The starting design is a 91-residue helical minibinder set against a bacterial endonuclease domain-containing protein.

The target's sequence: MNKKYIQVARKLRKELTPAEKLVWQHLRRKQLLGLKFRRQAPIGKYIVDFACFEKRLVIEIDGGQHAEDIKEKDEERDEFLRQQGFKVFRFWNVDVYKNIRGVLESVVDYLSLPSP

The starting binder's sequence: QEDLSDFSEEEKEEIERLFIKAREVQIAMTYPAKGDYKKAARILLKKAREDPEMLALMDFMVSYPKFYAEFFDDDEFEFIKKLVEKVMAEQ

In silico complex, binder last:
């Protein structure tokens, strides 16, 4: 019966935040500069929200929590990602909701910077 | 919540197992960089060969992609479809 597989998809969708859905709608199908982005990408022991491996770029969407232990974990994660050669963008959920265009432009501007 | 009211307790347990397997497909399809499909293929072929529930789930995903379009792009569905066809041909 196909009902169980449809219900599995519904459960997966409930784990997506509105901000993650909005960002993915603009990244999917190579919409951003023809680049392939992947969701829930494993890099070492971490799972990142979005990654473009061709450009070694990570995009993380944060819920705005600033607890000390969360801040410390973010620093360890970001340091690991940078050591692997990734540029890490972190955007607040509220910035995604308020200004998805600005979020995407920040990424595009970075990718458009002149080479040294 | 009410979408689960039609499922038996056994079916709810099956849905939870399938949910975990669906996450495994997502993770496998995100492996990086040049040649990243080779790693995804190795992982997913092993799982599909060893686990009939995994194969059935993957087959559903590629047969009815509209239900999983928020998680996979068109090229990823085509890749998974080729893996499903390969395992089914082996059986």
């Amino acid at each position: 019966m196909n009902k169980k597989y449809i219900q599995v998809a519904r459960k997966l969708r409930k784990e997506l935040t509105p901000a993650e859905k909005l960002v993915w709608q603009h990244l999917r199908r190579k919409q951003l500069l023809g680049l392939k982005f992947r969701r829930q990408a494993p890099i070492g022991k971490y799972i990142v929200d979005f990654a473009c491996f061709e450009k070694r770029l990570v995009i993380e969407i944060d819920g705005g929590q600033h607890a000390e232990d969360i801040k410390e974990k973010d620093e360890e994660r970001d340091e690991f990602l940078r050591q692997q050669g990734f540029k890490v963008f972190r955007f607040w959920n509220v910035d995604v909701y308020k200004n998805i265009r600005g979020v995407l432009e920040s990424v595009v501007d970075y990718l458009s910077l002149p080479s040294p | 919540q009410e979408d689960l009211s039609d499922f038996s307790e056994e079916e709810k347990e099956e849905i939870e197992r399938l949910f975990i397997k669906a996450r495994e497909v997502q993770i496998a399809m995100t492996y990086p960089a040049k040649g990243d499909y080779k790693k995804a293929a190795r992982i997913l072929l092993k799982k599909a060969r060893e686990d009939p529930e995994m194969l059935a789930l993957m087959d559903f995903m590629v047969s009815y992609p509209k239900f999983y379009a928020e998680f996979f792009d068109d090229d990823e569905f085509e890749f998974i479809k080729k893996l499903v066809e390969k395992v089914m041909a082996e059986q």

The binder's first helix lies along the helix that begins the target, with Ile15, Leu18 and Phe19 providing nonpolar contact. From another helix, binder Leu57 and Phe60 meet target Tyr5. A binder loop carrying Phe67, Tyr68 and Phe71 runs past target Leu12 and Arg13, and the acidic stretch from binder Asp73 to Glu76 faces target Arg29, Lys36 and Arg38. All the structures and effects we discuss are computed predictions, and real binding may differ.

We begin with isoleucine in place of Thr30, in the binder's first helix, and the modelled interface deteriorates. Threonine rests against target Ala41 and Pro42, while the larger isoleucine keeps only the proline. The starting design remains our working design.

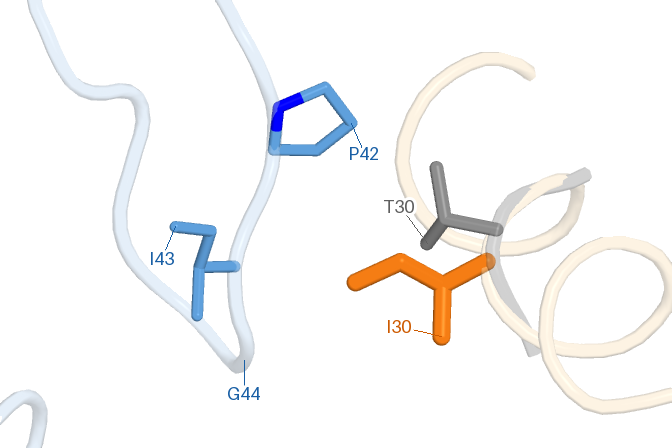
Isoleucine in place of Thr30 near target Pro42, Ile43 and Gly44, with the old binder overlaid on the new pose, the old side chain gray, the new one orange and target residues blue. The close-ups each come from a single predicted structure, whose polar contacts are dashed; some don't hold up in repeat predictions, and the text doesn't count them.

With valine in place of Thr30, predicted affinity decreases, and the mutant cannot be placed reliably. Valine has nearly threonine's shape, so the hydroxyl that both replacements remove may matter, although no hydrogen bond from it is seen.

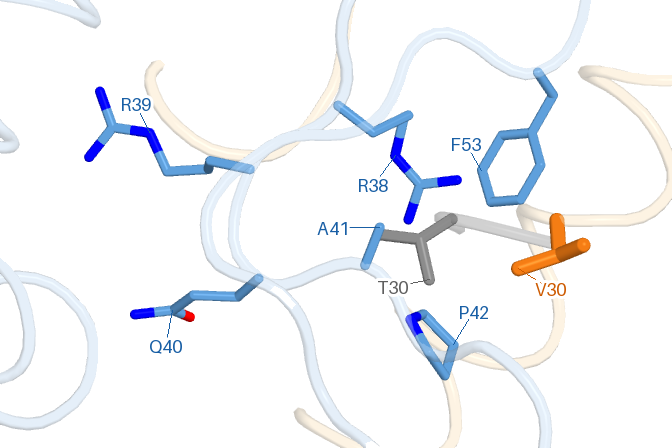
Valine in place of Thr30, with target Arg38 through Pro42 and Phe53.

Next comes glutamate in place of Ala69, in the binder's loop, and the modelled interface improves. Alanine only grazes target Arg28. Glutamate has the reach and charge to form a salt bridge with it, and a backbone hydrogen bond to target Trp24 also appears. This mutant becomes the working design.

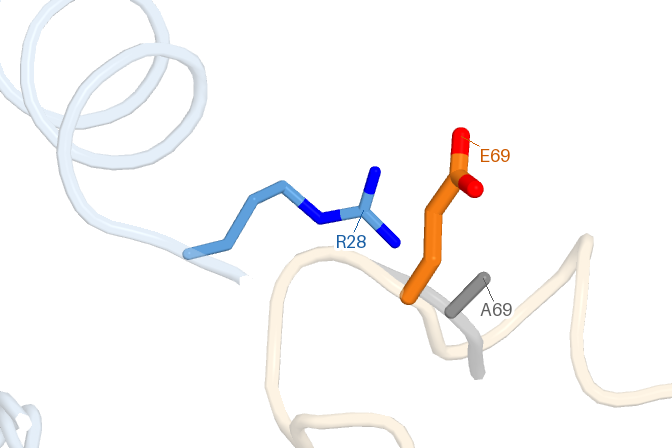
Glutamate in place of Ala69, beside target Arg28.

Next door, with phenylalanine in place of Glu70, predicted affinity decreases sharply. The ring keeps contact with target Arg13 and Leu16 and adds Arg39, but cannot form glutamate's salt bridge to Arg13. Binder Glu69 loses its bridge too, suggesting that the added packing does not repay the lost charge pairs.

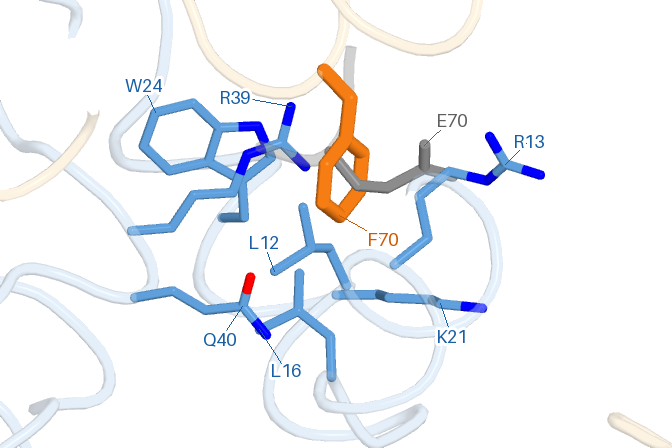
Phenylalanine in place of Glu70, with target Arg13, Leu16 and Arg39.

When we put valine in place of Ala56, in the binder's third helix, the modelled interface deteriorates. Alanine hardly reaches target Tyr5, whereas valine sits against it, so the contacts do not explain the result. Valine's weaker preference for helices might contribute.

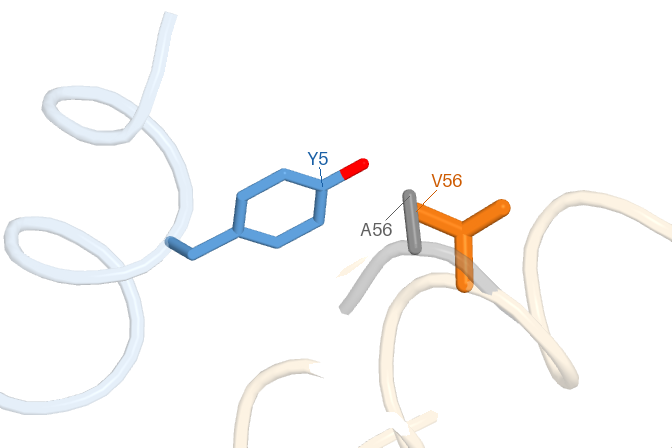
Valine in place of Ala56, beside target Tyr5.

Alanine in place of Tyr64 leaves predicted affinity essentially unchanged. This loop tyrosine only brushes target Asn2, and alanine makes no lasting contact, so the ring seems to contribute little. The working design keeps its tyrosine.

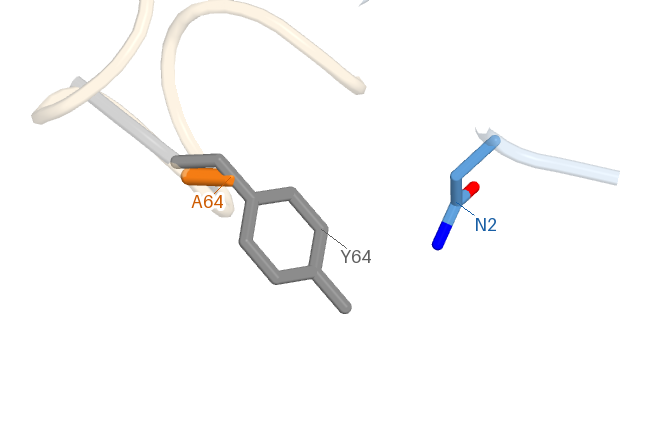
Alanine in place of Tyr64, near target Asn2.

Now we combine lysine in place of Glu2, glutamine in place of Glu16, aspartate in place of Glu70 and asparagine in place of Asp75. Predicted affinity decreases. These positions lose their salt bridges to target Lys14, Lys11, Arg13 and Lys36, respectively. Aspartate keeps the charge but may be too short, though we cannot apportion the blame.

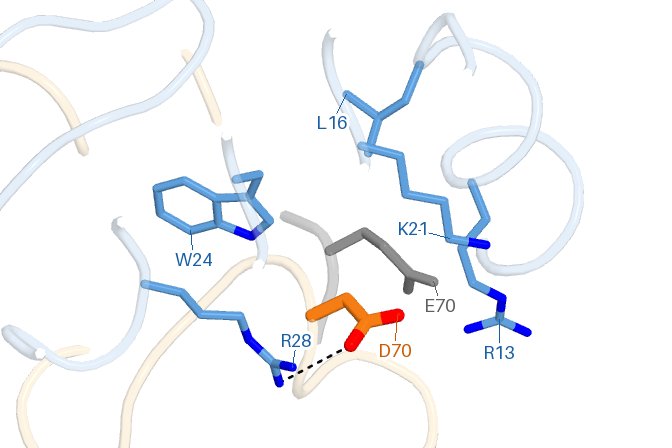
Aspartate in place of Glu70, with target Arg13, Trp24 and Arg28.

With arginine in place of Glu14, alanine in place of Arg23, glycine in place of Phe71 and phenylalanine in place of Glu76, the modelled interface deteriorates greatly. No dependable pose emerges. The original charged residues pair with target Lys4, Glu15 and the basic patch around Arg38, and the ring covers target Leu12. Any of these losses could matter.

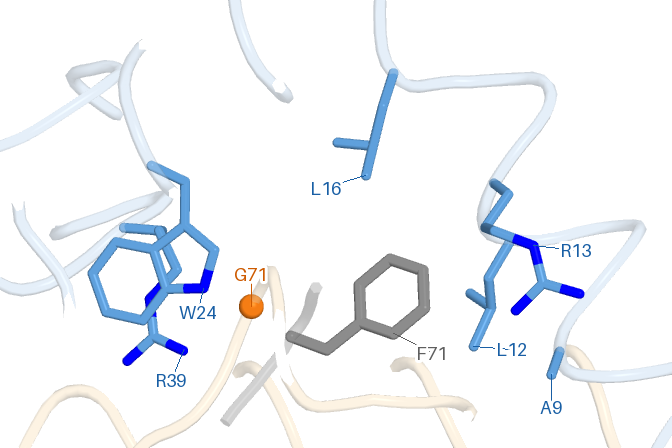
Glycine in place of Phe71, overlaid on the working design's pose, with target Leu12, Arg13 and Leu16.

Taking asparagine in place of Phe71 alone, we find that predicted affinity decreases. Phenylalanine spans target Leu12, Arg13 and Leu16, while the small polar amide reaches only Leu12. The binder's first helix gains contacts, but Glu69 and Glu70 lose salt bridges, so the ring probably helps position the loop.

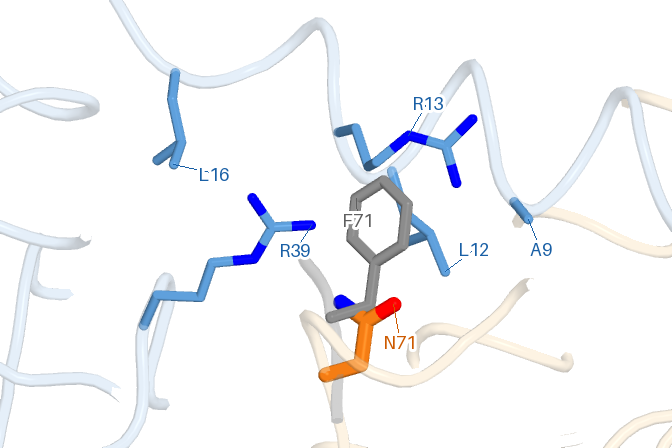
Asparagine in place of Phe71, with target Leu12, Arg13, Leu16 and Arg39.

Near the binder's amino terminus we try leucine in place of Phe7, and the modelled interface deteriorates. The ring lies against target Lys3 and Gln7, whereas leucine holds no stable contact. Other contacts shift both ways, but a broad ring seems better suited to these long side chains.

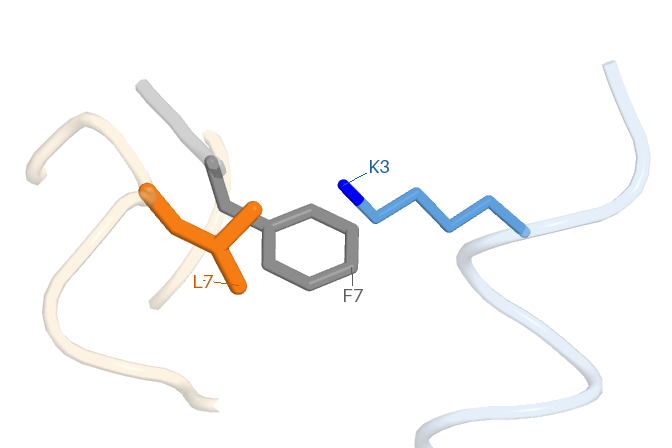
Leucine in place of Phe7 near target Lys3, with the old binder overlaid on the new pose.

Consider lysine in place of Glu14, glutamate in place of Leu18, valine in place of Ala56 and methionine in place of Asp73. Predicted affinity decreases steeply, and the pose becomes uncertain. In the old arrangement, lysine would face target Lys4, glutamate would bring charge against target Tyr5 and Val8, and methionine could not pair with target Lys36.

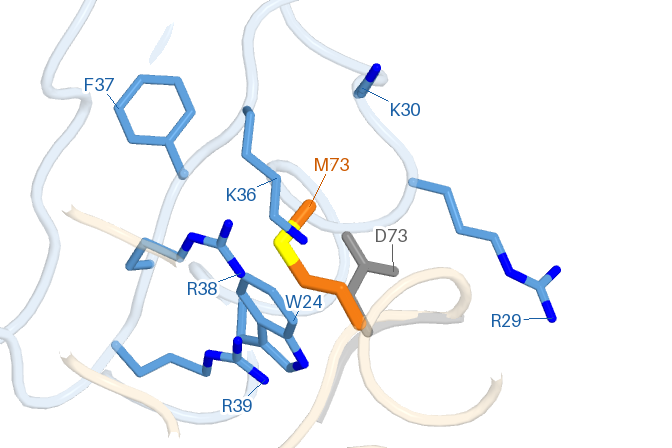
Methionine in place of Asp73, overlaid on the working design's pose, with target Trp24, Arg29 and Lys36.

Another mutant has arginine in place of Tyr37, leucine in place of Phe60, lysine in place of Glu69 and arginine in place of Glu76. The modelled interface deteriorates severely, leaving no trustworthy pose. Both glutamates paired with target arginines, so repulsion is plausible. The ring that covered target Asn2, Tyr5 and Ile6 is also gone.

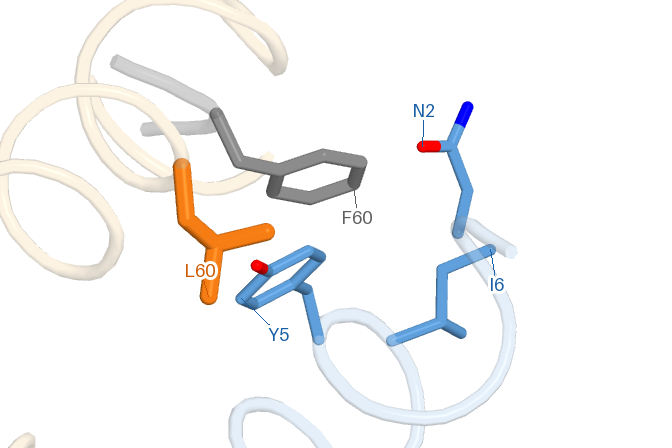
Leucine in place of Phe60, overlaid on the working design's pose, with target Asn2, Tyr5 and Ile6.

For methionine in place of Ile15, serine in place of Ala56, tryptophan in place of Phe67 and lysine in place of Glu76, predicted affinity decreases greatly. Placement is again unreliable. Lysine would confront glutamate's former partners, target Lys36, Arg38 and Arg39, but altered packing at target Lys4, Gln7 or Ile6 could also contribute.

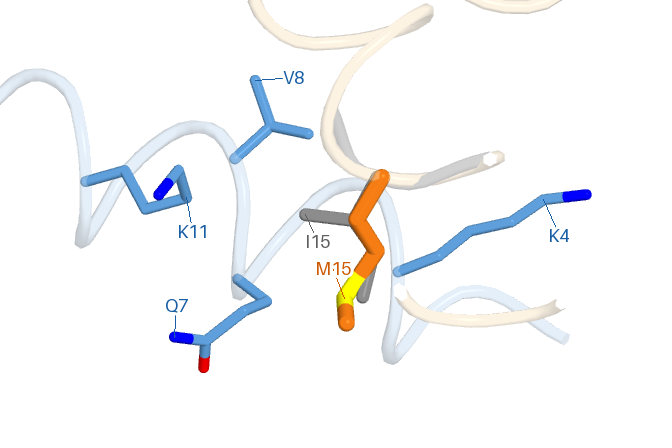
Methionine in place of Ile15, overlaid on the working design's pose, with target Lys4, Gln7 and Val8.

With just arginine in place of Glu70, the modelled interface deteriorates sharply, and no convincing pose is found. A positive charge replaces the acid that paired with target Arg13, and like charges probably repel.

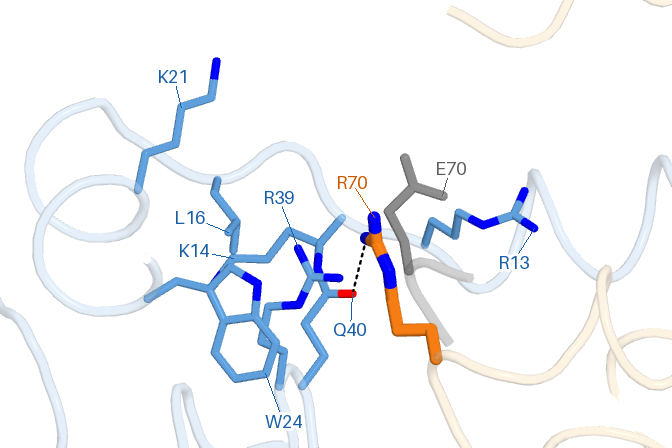
Arginine in place of Glu70, with target Arg13, Lys21 and Arg39.

Asparagine in place of Asp75, now on its own, makes predicted affinity decrease markedly, with the pose in doubt. The neutral amide cannot keep the salt bridge to target Lys36. Yet this replacement was part of an earlier combination that suffered less, so that bridge is unlikely to explain everything.

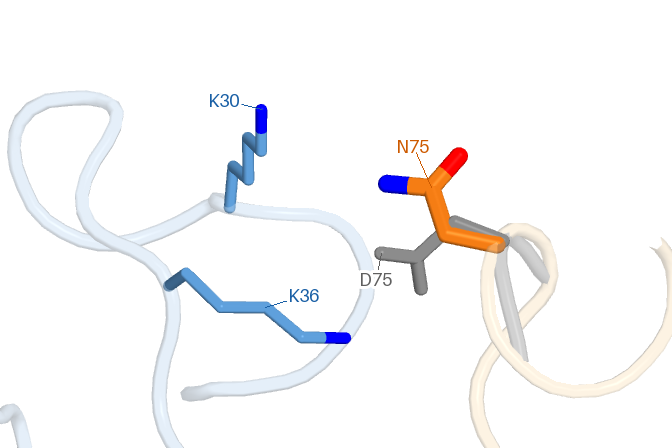
Asparagine in place of Asp75, overlaid on the working design's pose, with target Lys30 and Lys36.

We turn to asparagine in place of Glu16, arginine in place of Leu18, tyrosine in place of Thr30 and tryptophan in place of Phe60. The modelled interface deteriorates greatly, with no settled placement. The acid that paired with target Lys11 is removed, arginine would approach target Lys4, and the larger rings might crowd target Pro42 and Tyr5.

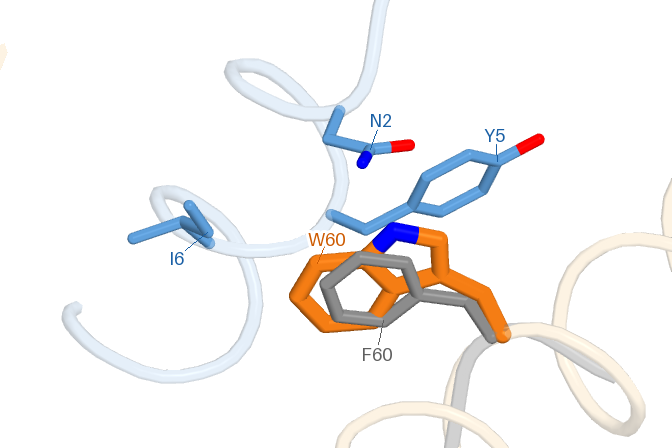
Tryptophan in place of Phe60, overlaid on the working design's pose, with target Asn2, Tyr5 and Ile6.

Now take glutamate in place of Lys38, glutamate in place of Phe67, phenylalanine in place of Glu70 and tyrosine in place of Asp73. Predicted affinity increases greatly, and this becomes the working design. Tyrosine gives up aspartate's salt bridge but lies against target Lys30, Lys36 and Phe37, hydrogen bonding to the backbone of Phe37. Binder Glu67 preserves the contacts with target Ile6 and Arg13, while binder Phe70 reaches target Arg39 and Gln40. Binder position 38 makes no persistent contact either way, and Glu69 loses its bridge. No single replacement can claim the gain.

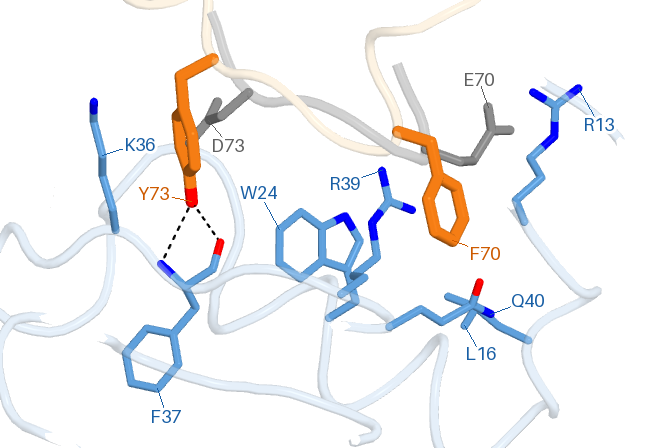
Tyrosine in place of Asp73 and phenylalanine in place of Glu70, with target Arg13, Lys36, Phe37 and Arg39.

With methionine in place of Lys34, at the end of the binder's first helix, the modelled interface holds about level. Either side chain rests on target Phe53, presumably through its carbon chain. Lysine stays in the working design.

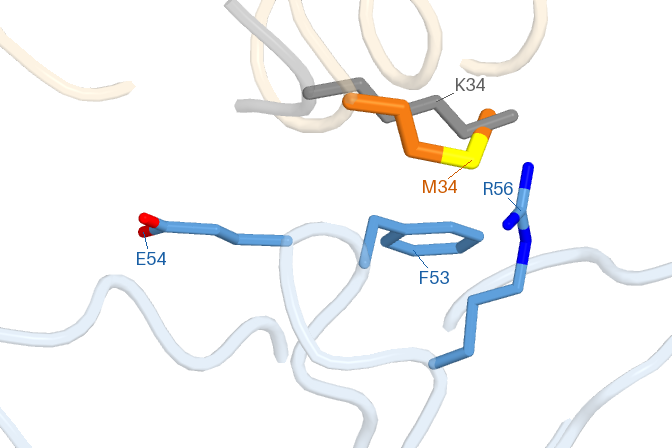
Methionine in place of Lys34, with target Phe53, Glu54 and Arg56.

Putting glutamate in place of Phe70, we see predicted affinity increase. The acid gives up the ring's contacts with target Leu16 and Gln40, but forms salt bridges with target Arg28 and Arg39 and a hydrogen bond to Trp24. We keep it, and infer that the earlier combination gained despite its phenylalanine.

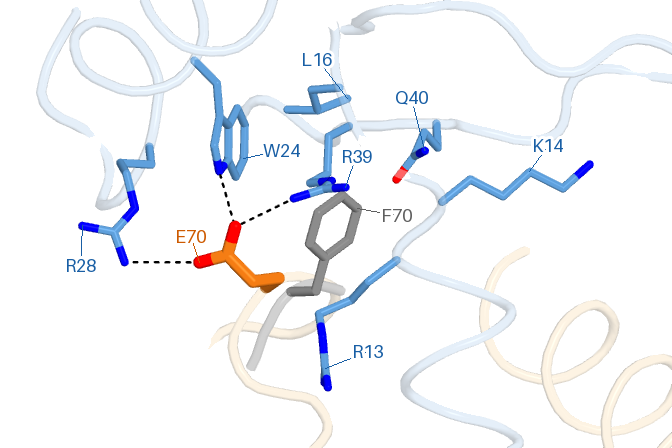
Glutamate in place of Phe70, with target Arg13, Trp24, Arg28 and Arg39.

This mutant is the best design overall, with a confidently modelled interface and far higher predicted affinity than the start. It carries glutamate in place of Lys38, Phe67 and Ala69, and tyrosine in place of Asp73.

Its sequence: QEDLSDFSEEEKEEIERLFIKAREVQIAMTYPAKGDYEKAARILLKKAREDPEMLALMDFMVSYPKEYEEFFYDDEFEFIKKLVEKVMAEQ

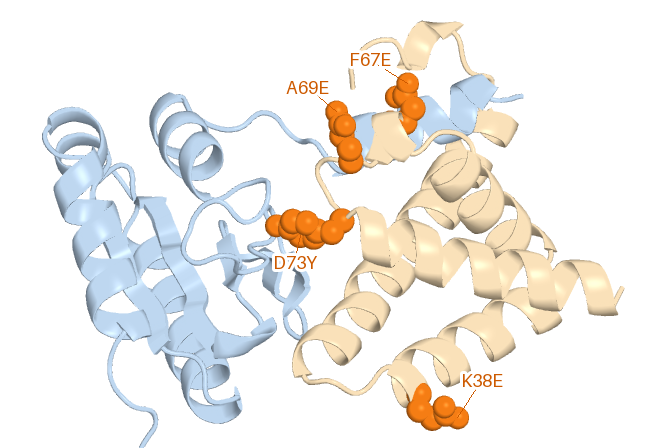
The whole final complex, with the target pale blue, the binder pale orange and side chains that differ from the start as orange spheres.

So what does this target want? The predictions favor acids facing its basic patches. Binder position 70 does best as glutamate, reaching target Arg28 and Arg39, while binder Asp75 and Glu76 meet target Lys36 and Arg38. Glutamate at binder position 69 helps when introduced, though its bridge does not survive into the best design.

They also favor aromatic rings at binder positions 7 and 71, against target Lys3 and Leu12, with threonine at 30 and alanine at 56. Binder Ile15, Leu18, Phe19, Phe60 and Tyr68 cover the target's first helix, though none is tested alone. Tyrosine at 73 and glutamates at 38 and 67 are supported only as a group.

The models argue against putting positive charge opposite the target's arginines and lysines, neutralizing binder Asp75, shrinking the rings at 7 and 71, or trading the glutamate at 70 for extra packing.